# Designing a minibinder for Endonuclease VII

Target, Endonuclease VII: MFLATTRRSPRMTRVPTCKDCIADGITTIRKPALTRAGNPVPGKRCVTHHRDRRKAARETAREQRLIDTYDIDLDEYDKIKDYQGGKCAICRIATGARRALAVDHDHATGYIRGCLCKPCNVMLGRARDSTEFFERAIEYLKSPPAFAVIGKRIAPIEREKLSARAELDT

Starting binder: YYYDYDGDDDDDDAAGDAYINDPIFNMLMGEYTLAFIILKELEKNGADPEAIEAARQALEAIYYAMEDWEDAQDQG

Predicted complex (target, then binder):
């Protein structure tokens, strides 16, 4: 039964002071966002709208940096990332959820190549983007010269690790 | 009353290669590289799916440790 009362507190009928709650037609009074000094943030925004505005501002600034540095916008960035399966193109582990994948470019041609996590980008840079280096490194790993000369010899320090691991299995 | 916010984007540190000579970063890079190689060898050799998944999780854990370390540097 919905009965009107004549003694209701005016606080029960208050409207939000959050600028964005008002604009969205939200009638619930939400927790206000406060500065470290305890003052209301601009627009008297609730914690939800304040967080959303900060997120939007970060995204706008990020897009401007992408445009300024690489001449791609966020839509183009997302398309490249989607083409790679939503992950770093090399390790296929990093999603960019916490730290966005970096845009990689070819320093010789200027072409944008893809989105990489920092570790994979650093690995490419240390090898100077050399496909020849990587080809020779693969050959070395597949056919170590020592195997041909002395057979498969285990380094003593690695035998020590293997012995210690076997003792833990007991 | 217009947009005035205390956003992290205004405090954007010099990005990219600030850490490249840091000893801790380079130790973490070594651990990352080794874990990456282990994972790829297991996949190439058709190891048990459980061994491959354990190696993937190890690489992933190192990746997140590197993110945590980088986040701590950016905040300092």
């Amino acid at each position: 039964m919905f009965l009107a009362t004549t003694r209701r507190s005016p606080r029960m009928t208050r409207v939000p002071t959050c600028k964005d709650c008002i604009a969205d037609g939200i009638t619930t009074i939400r927790k206000p966002a406060l500065t470290r000094a305890g003052n209301p943030v601009p627009g008297k925004r609730c914690v939800t709208h304040h967080r959303d505005r900060r997120k939007a501002a970060r995204e706008t600034a990020r897009e401007q940096r992408l445009i300024d540095t690489y001449d791609i916008d966020l839509d183009e960035y997302d398309k490249i990332k989607d083409y790679q399966g939503g992950k770093c193109a090399i390790c296929r582990i990093a999603t960019g959820a916490r730290r966005a994948l970096a845009v990689d470019h070819d320093h010789a041609t200027g072409y944008i190549r893809g989105c990489l996590c920092k570790p994979c980008n650093v690995m490419l840079g240390r090898a100077r983007d050399s496909t020849e280096f990587f080809e020779r490194a693969i050959e070395y790993l597949k056919s170590p010269p020592a195997f041909a000369v002395i057979g498969k010899r285990i380094a003593p320090i690695e035998r020590e690790k293997l012995s210690a691991r076997a003792e833990l299995d007991t | 009353y217009y947009y005035d916010y205390d956003g992290d984007d205004d405090d954007d540190d010099a990005a990219g290669d600030a850490y490249i000579n840091d000893p801790i970063f380079n130790m973490l890079m070594g651990e990352y590289t080794l874990a990456f190689i282990i994972l790829k060898e297991l996949e190439k050799n058709g190891a048990d799916p459980e061994a491959i998944e354990a190696a993937r999780q190890a690489l992933e854990a190192i990746y997140y440790a590197m993110e945590d370390w980088e986040d701590a540097q950016d905040q300092g």

All structures and binding effects here are computed predictions, not experimental measurements.

## Tyrosine 32 to phenylalanine, glutamate 70 to arginine

Problem: Does changing the binder's Tyr32 and Glu70, one in each helix, improve the starting design?

Solution: The mutant ties with it in the prediction. Neither docks reliably, so the starting design remains the parent, the best so far.

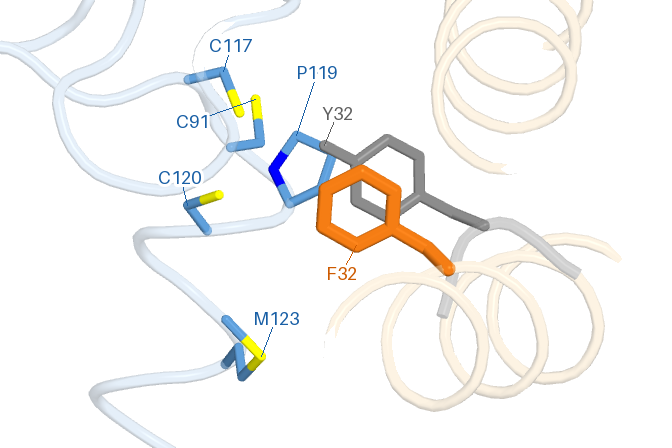
Tyrosine 32 to phenylalanine near target Cys91, Pro119 and Met123, with the old side chain gray, the new orange and target residues blue. Dashes in these pictures mark polar contacts in a single prediction; only those that persist from model to model count as bonds in the text.

## Aspartate 9 to serine

Problem: What follows from removing a negative charge from the binder's opening loop?

Solution: Predicted affinity is essentially unchanged, and the binding position stays uncertain.

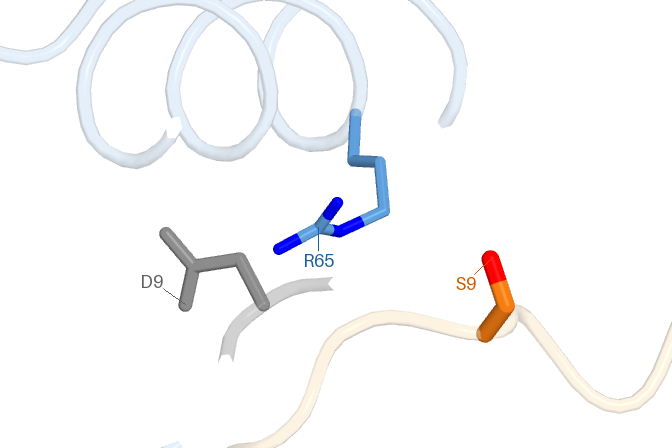
Aspartate 9 to serine near target Arg65, with the old binder superimposed on the new pose.

## Isoleucine 24 to threonine

Problem: How does a smaller, polar residue fare in the binder's first helix?

Solution: The score hardly moves. No dependable interface appears.

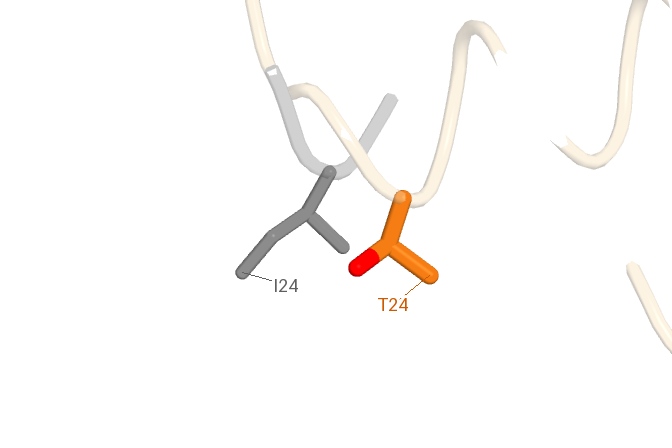
Isoleucine 24 to threonine, with no target residue close enough to show.

## Tyrosine 3 to arginine

Problem: Does a positive charge near the binder's N-terminus matter?

Solution: The mutant draws level in the prediction, and its placement is still unresolved.

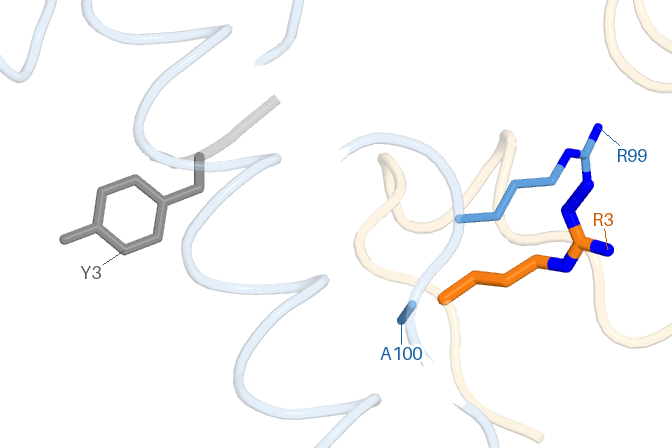
Tyrosine 3 to arginine near target Arg99 and Ala100, with the old binder superimposed.

## Aspartate 9 to glycine

Problem: What if binder loop position 9 loses its side chain altogether?

Solution: As with serine, predicted affinity holds steady and docking remains uncertain.

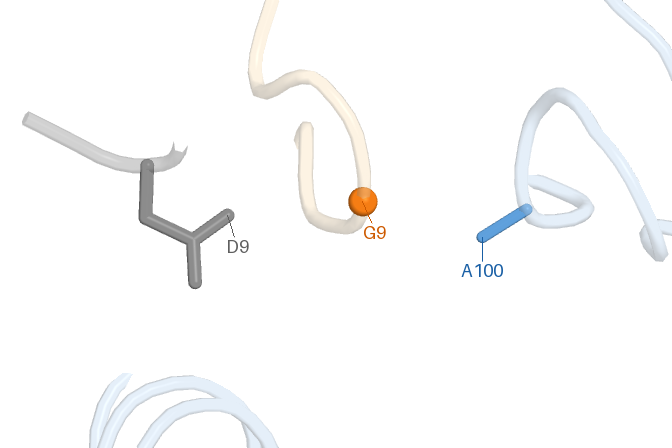
Aspartate 9 to glycine near target Ala100, with the old binder superimposed.

## Aspartate 12 to glutamate, tyrosine 63 to histidine

Problem: What do a longer acid in the binder's loop and a smaller ring in its second helix do?

Solution: By the score, very little. There are still no trustworthy contacts to interpret.

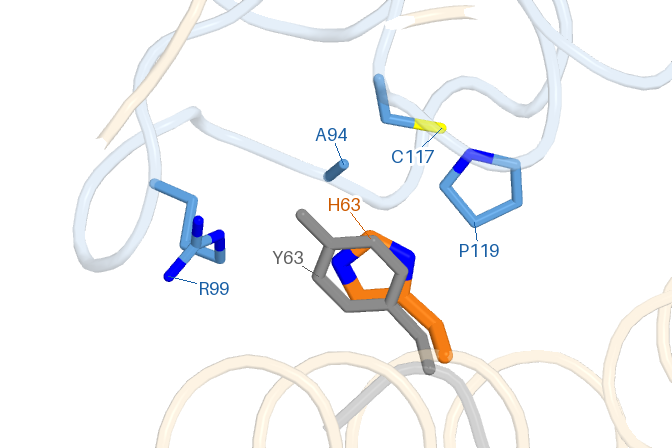
Tyrosine 63 to histidine near target Ala94, Arg99, Cys117 and Pro119.

## Asparagine 26 to tyrosine, tyrosine 64 to alanine

Problem: What happens when the binder's first helix gains a ring and its second loses one?

Solution: The mutant comes out behind in the prediction. Neither design docks convincingly, so contacts cannot explain why. None of the swaps so far is kept.

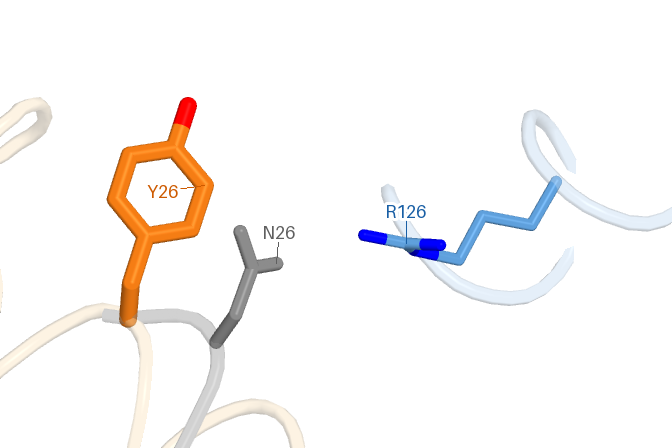
Asparagine 26 to tyrosine near target Arg126.

## Tyrosine 32 to phenylalanine, glutamate 70 to methionine

Problem: How does the binder's Phe32 fare alongside an uncharged residue at 70?

Solution: Predicted affinity is higher, and this mutant becomes the parent. A defined pose emerges, with Phe32 against the target's Cys91, Pro119 and Cys120, and Met70 along its Arg99 and Lys118.

Phe32 gave no gain with Arg70, so the choice at 70 matters. Methionine can plausibly rest on the hydrocarbon stems of these basic residues, whose charge would repel arginine. Whether Phe32 is also needed is untested.

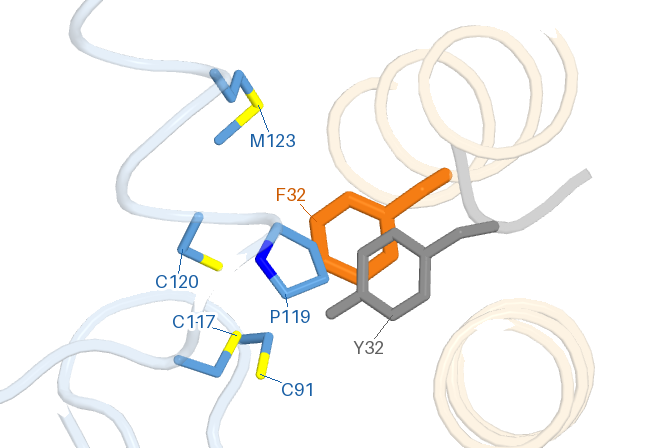
Tyrosine 32 to phenylalanine near target Cys91, Cys117, Pro119, Cys120 and Met123.

## Aspartate 13 to glycine, tyrosine 63 to phenylalanine

Problem: Does the binder need this loop acid and this second-helix hydroxyl?

Solution: The prediction is about even, so the parent stays. Position 13 has no lasting contact either way. Phe63 covers the target's Ile93, Ala94, Cys117 and Pro119 as tyrosine does, suggesting the ring matters most. As the pose shifts, binder Glu41 meets target Lys142, while binder Glu67 stops resting on target Arg99.

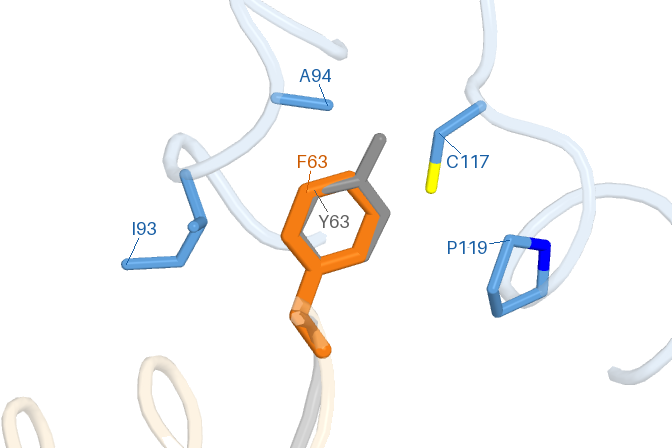
Tyrosine 63 to phenylalanine near target Ile93, Ala94, Cys117 and Pro119.

## Tyrosine 19 to tryptophan

Problem: How does a larger ring do in the binder's loop?

Solution: Predicted affinity is similar, and the swap is dropped. Tyr19 hydrogen-bonds to the target's Arg99, whereas Trp19, in a shifted pose, leans on its Lys118. One interaction may offset the other.

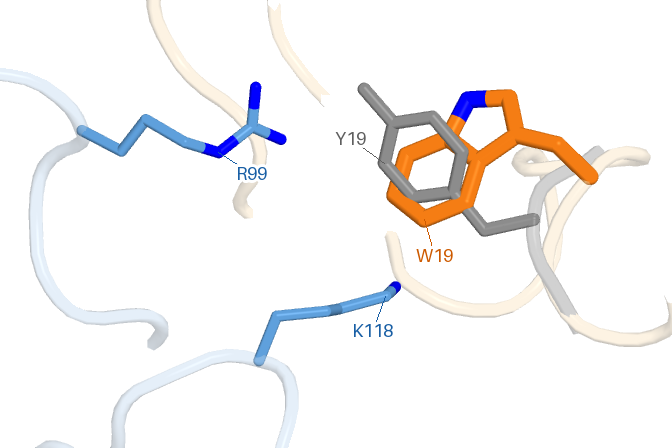
Tyrosine 19 to tryptophan near target Arg99 and Lys118.

## Phenylalanine 25 to aspartate, methionine 29 to tyrosine

Problem: What do an acid and a ring, a turn apart, do in the binder's first helix?

Solution: The mutant falls far behind in the prediction and is discarded. The parent's Phe25 touches target Val122, and its Met29 lies against target Pro119, Val122 and Met123. The mutant no longer docks reliably. Charge on this nonpolar patch, extra bulk, or both could be responsible.

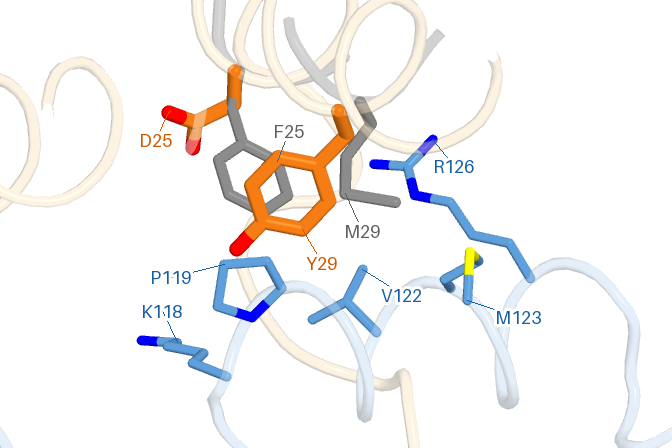
Methionine 29 to tyrosine and phenylalanine 25 to aspartate near target Pro119, Val122 and Met123.

## Methionine 29 to tryptophan

Problem: What about a large ring at binder position 29 alone?

Solution: It is inferior by the score, so methionine stays. The defined pose again disappears. A rigid ring probably fits poorly against the target's Pro119, Val122 and Met123, where a slender chain can bend.

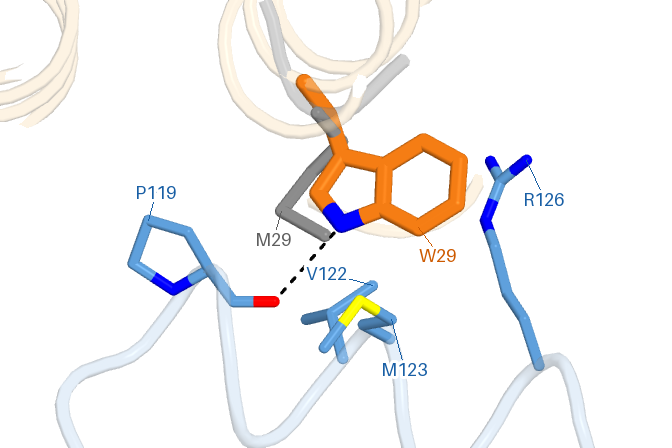
Methionine 29 to tryptophan near target Pro119, Val122, Met123 and Arg126.

## Glutamate 60 to tyrosine, aspartate 71 to tryptophan

Problem: Can aromatics replace these acids in the binder's second helix?

Solution: Predicted affinity is far lower, and the parent stands. Its Glu60 rests against target Ile93, and its Asp71 forms salt bridges with target Arg98 and Arg99. The mutant's placement becomes uncertain. Losing the charge pairing is a likely cause, though neither swap is tested alone.

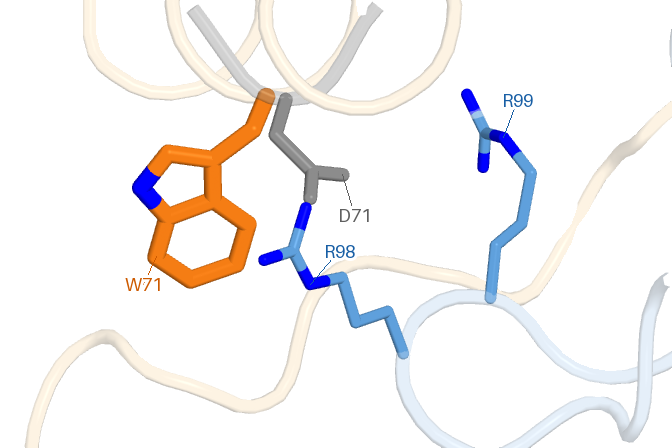
Aspartate 71 to tryptophan near target Arg98 and Arg99.

## Leucine 34 to isoleucine

Problem: Does moving a side-chain branch in the binder's first helix matter?

Solution: The mutant comes out far ahead in the prediction and becomes the parent. Neither residue steadily touches the target, so direct contacts do not explain the gain. The pose shifts, and binder Asp6 forms a salt bridge with target Arg54. The swap may act indirectly, through how the helix sits.

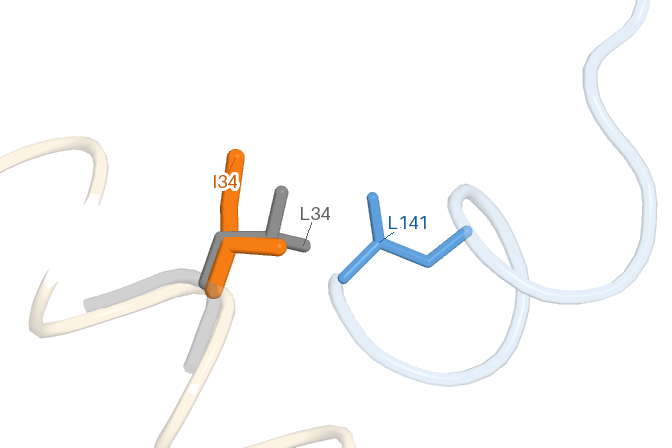
Leucine 34 to isoleucine near target Leu141.

## Lysine 44 to arginine

Problem: What does exchanging basic residues late in the binder's first helix do?

Solution: The mutant is superior by the score, and the swap is kept. Lys44 has no steady partner, while Arg44 only grazes target Ile138. Binder Ile37 also reaches that isoleucine and binder Asp10 pairs with target Arg58, though binder Phe32 leaves target Cys91. The benefit may come from these wider adjustments.

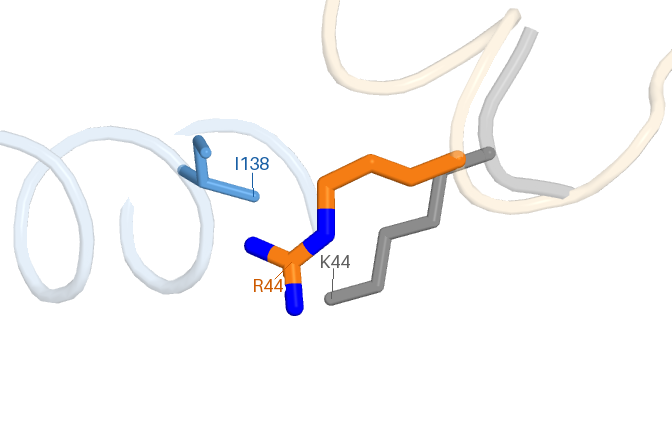
Lysine 44 to arginine near target Ile138.

## Tyrosine 2 to lysine

Problem: How does lysine fare at the tip of the binder's loop?

Solution: The prediction shows no real difference, and Tyr2 stays. Neither side chain holds on to the target. The pose moves and binder Asp6 loses target Arg54, suggesting that this salt bridge is dispensable.

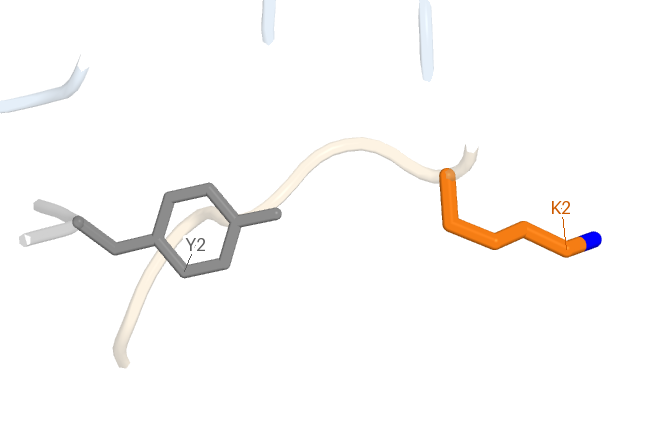
Tyrosine 2 to lysine, with the old binder superimposed and no target residue close enough to show.

## Asparagine 26 to glutamine

Problem: What happens when this amide in the binder's first helix grows by one carbon?

Solution: Predicted affinity is lower, so Asn26 stays. Asparagine hydrogen-bonds to target Arg126, which glutamine merely brushes, probably because the longer chain misplaces the amide. The bridge from binder Asp6 to target Arg54 also goes, but the previous mutant tolerates that loss.

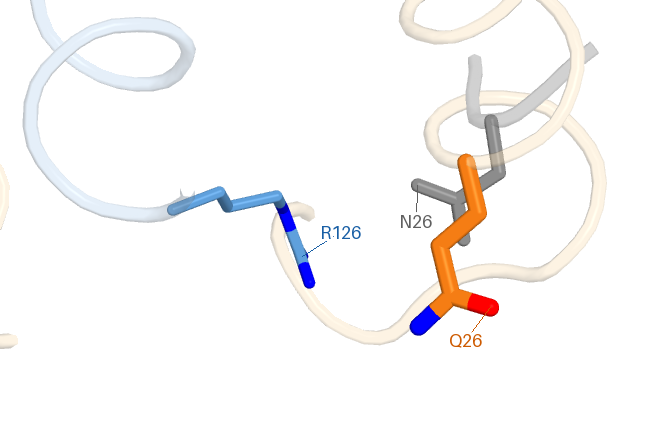
Asparagine 26 to glutamine near target Arg126.

## Methionine 29 to glutamine, glutamate 41 to lysine

Problem: What do an added amide and a charge reversal do in the binder's first helix?

Solution: The mutant comes out ahead in the prediction, and both swaps are kept. Gln29, slender like methionine, gives up target Met123 but still touches Pro119 and Val122, and it hydrogen-bonds to the backbone of Pro119. Lys41 keeps glutamate's contacts with target Ile138 and Lys142 and adds Leu141, plausibly through its longer hydrocarbon stem.

In the shifted pose, binder Ile37 reaches target Ala137, and binder Lys40 and Arg44 settle against target Ile138. The loop's salt bridges to target Arg54 and Arg58 are lost. Neither swap can be credited alone.

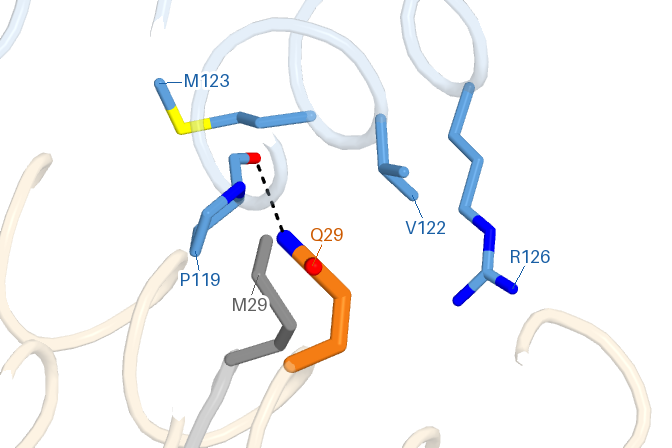
Methionine 29 to glutamine near target Pro119, Val122, Met123 and Arg126.

## What the predictions favor

This last mutant is the best overall, far ahead of the start in the prediction and with a confidently modelled interface. It carries Gln29, Phe32, Ile34, Lys41, Arg44 and Met70.

Final binder: YYYDYDGDDDDDDAAGDAYINDPIFNMLQGEFTIAFIILKKLERNGADPEAIEAARQALEAIYYAMEDWMDAQDQG

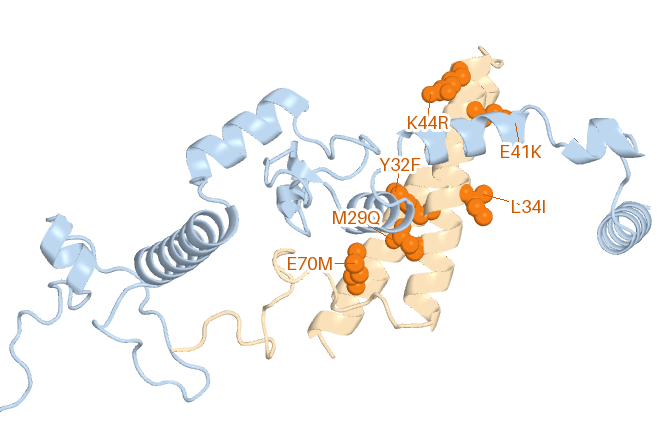
The final complex, with the target pale blue, the binder pale orange and side chains that differ from the start as orange spheres.

The predictions favor nonpolar cover for the target's stretch from Pro119 to Met123, supplied by the binder's Phe25, Phe32 and Phe36, with a slim residue at 29. Binder position 63 suits tyrosine or phenylalanine over target Ile93 and Pro119. Further along the first helix, binder Ile37 and the long chains of Lys40, Lys41 and Arg44 gather around target Ile138. Isoleucine is preferred at 34 despite having no steady target contact.

The target's Arg98 and Arg99 are met by acids at binder positions 67, 68, 71 and 74, with uncharged Met70 alongside. Its Arg126 favors the short amide of binder Asn26.

In the binder, the predictions argue against a bulky ring at 29, glutamine at 26 and arginine in place of Met70. Aspartate at 25 and aromatics at 60 and 71 are also suspect, though that evidence comes only from paired swaps.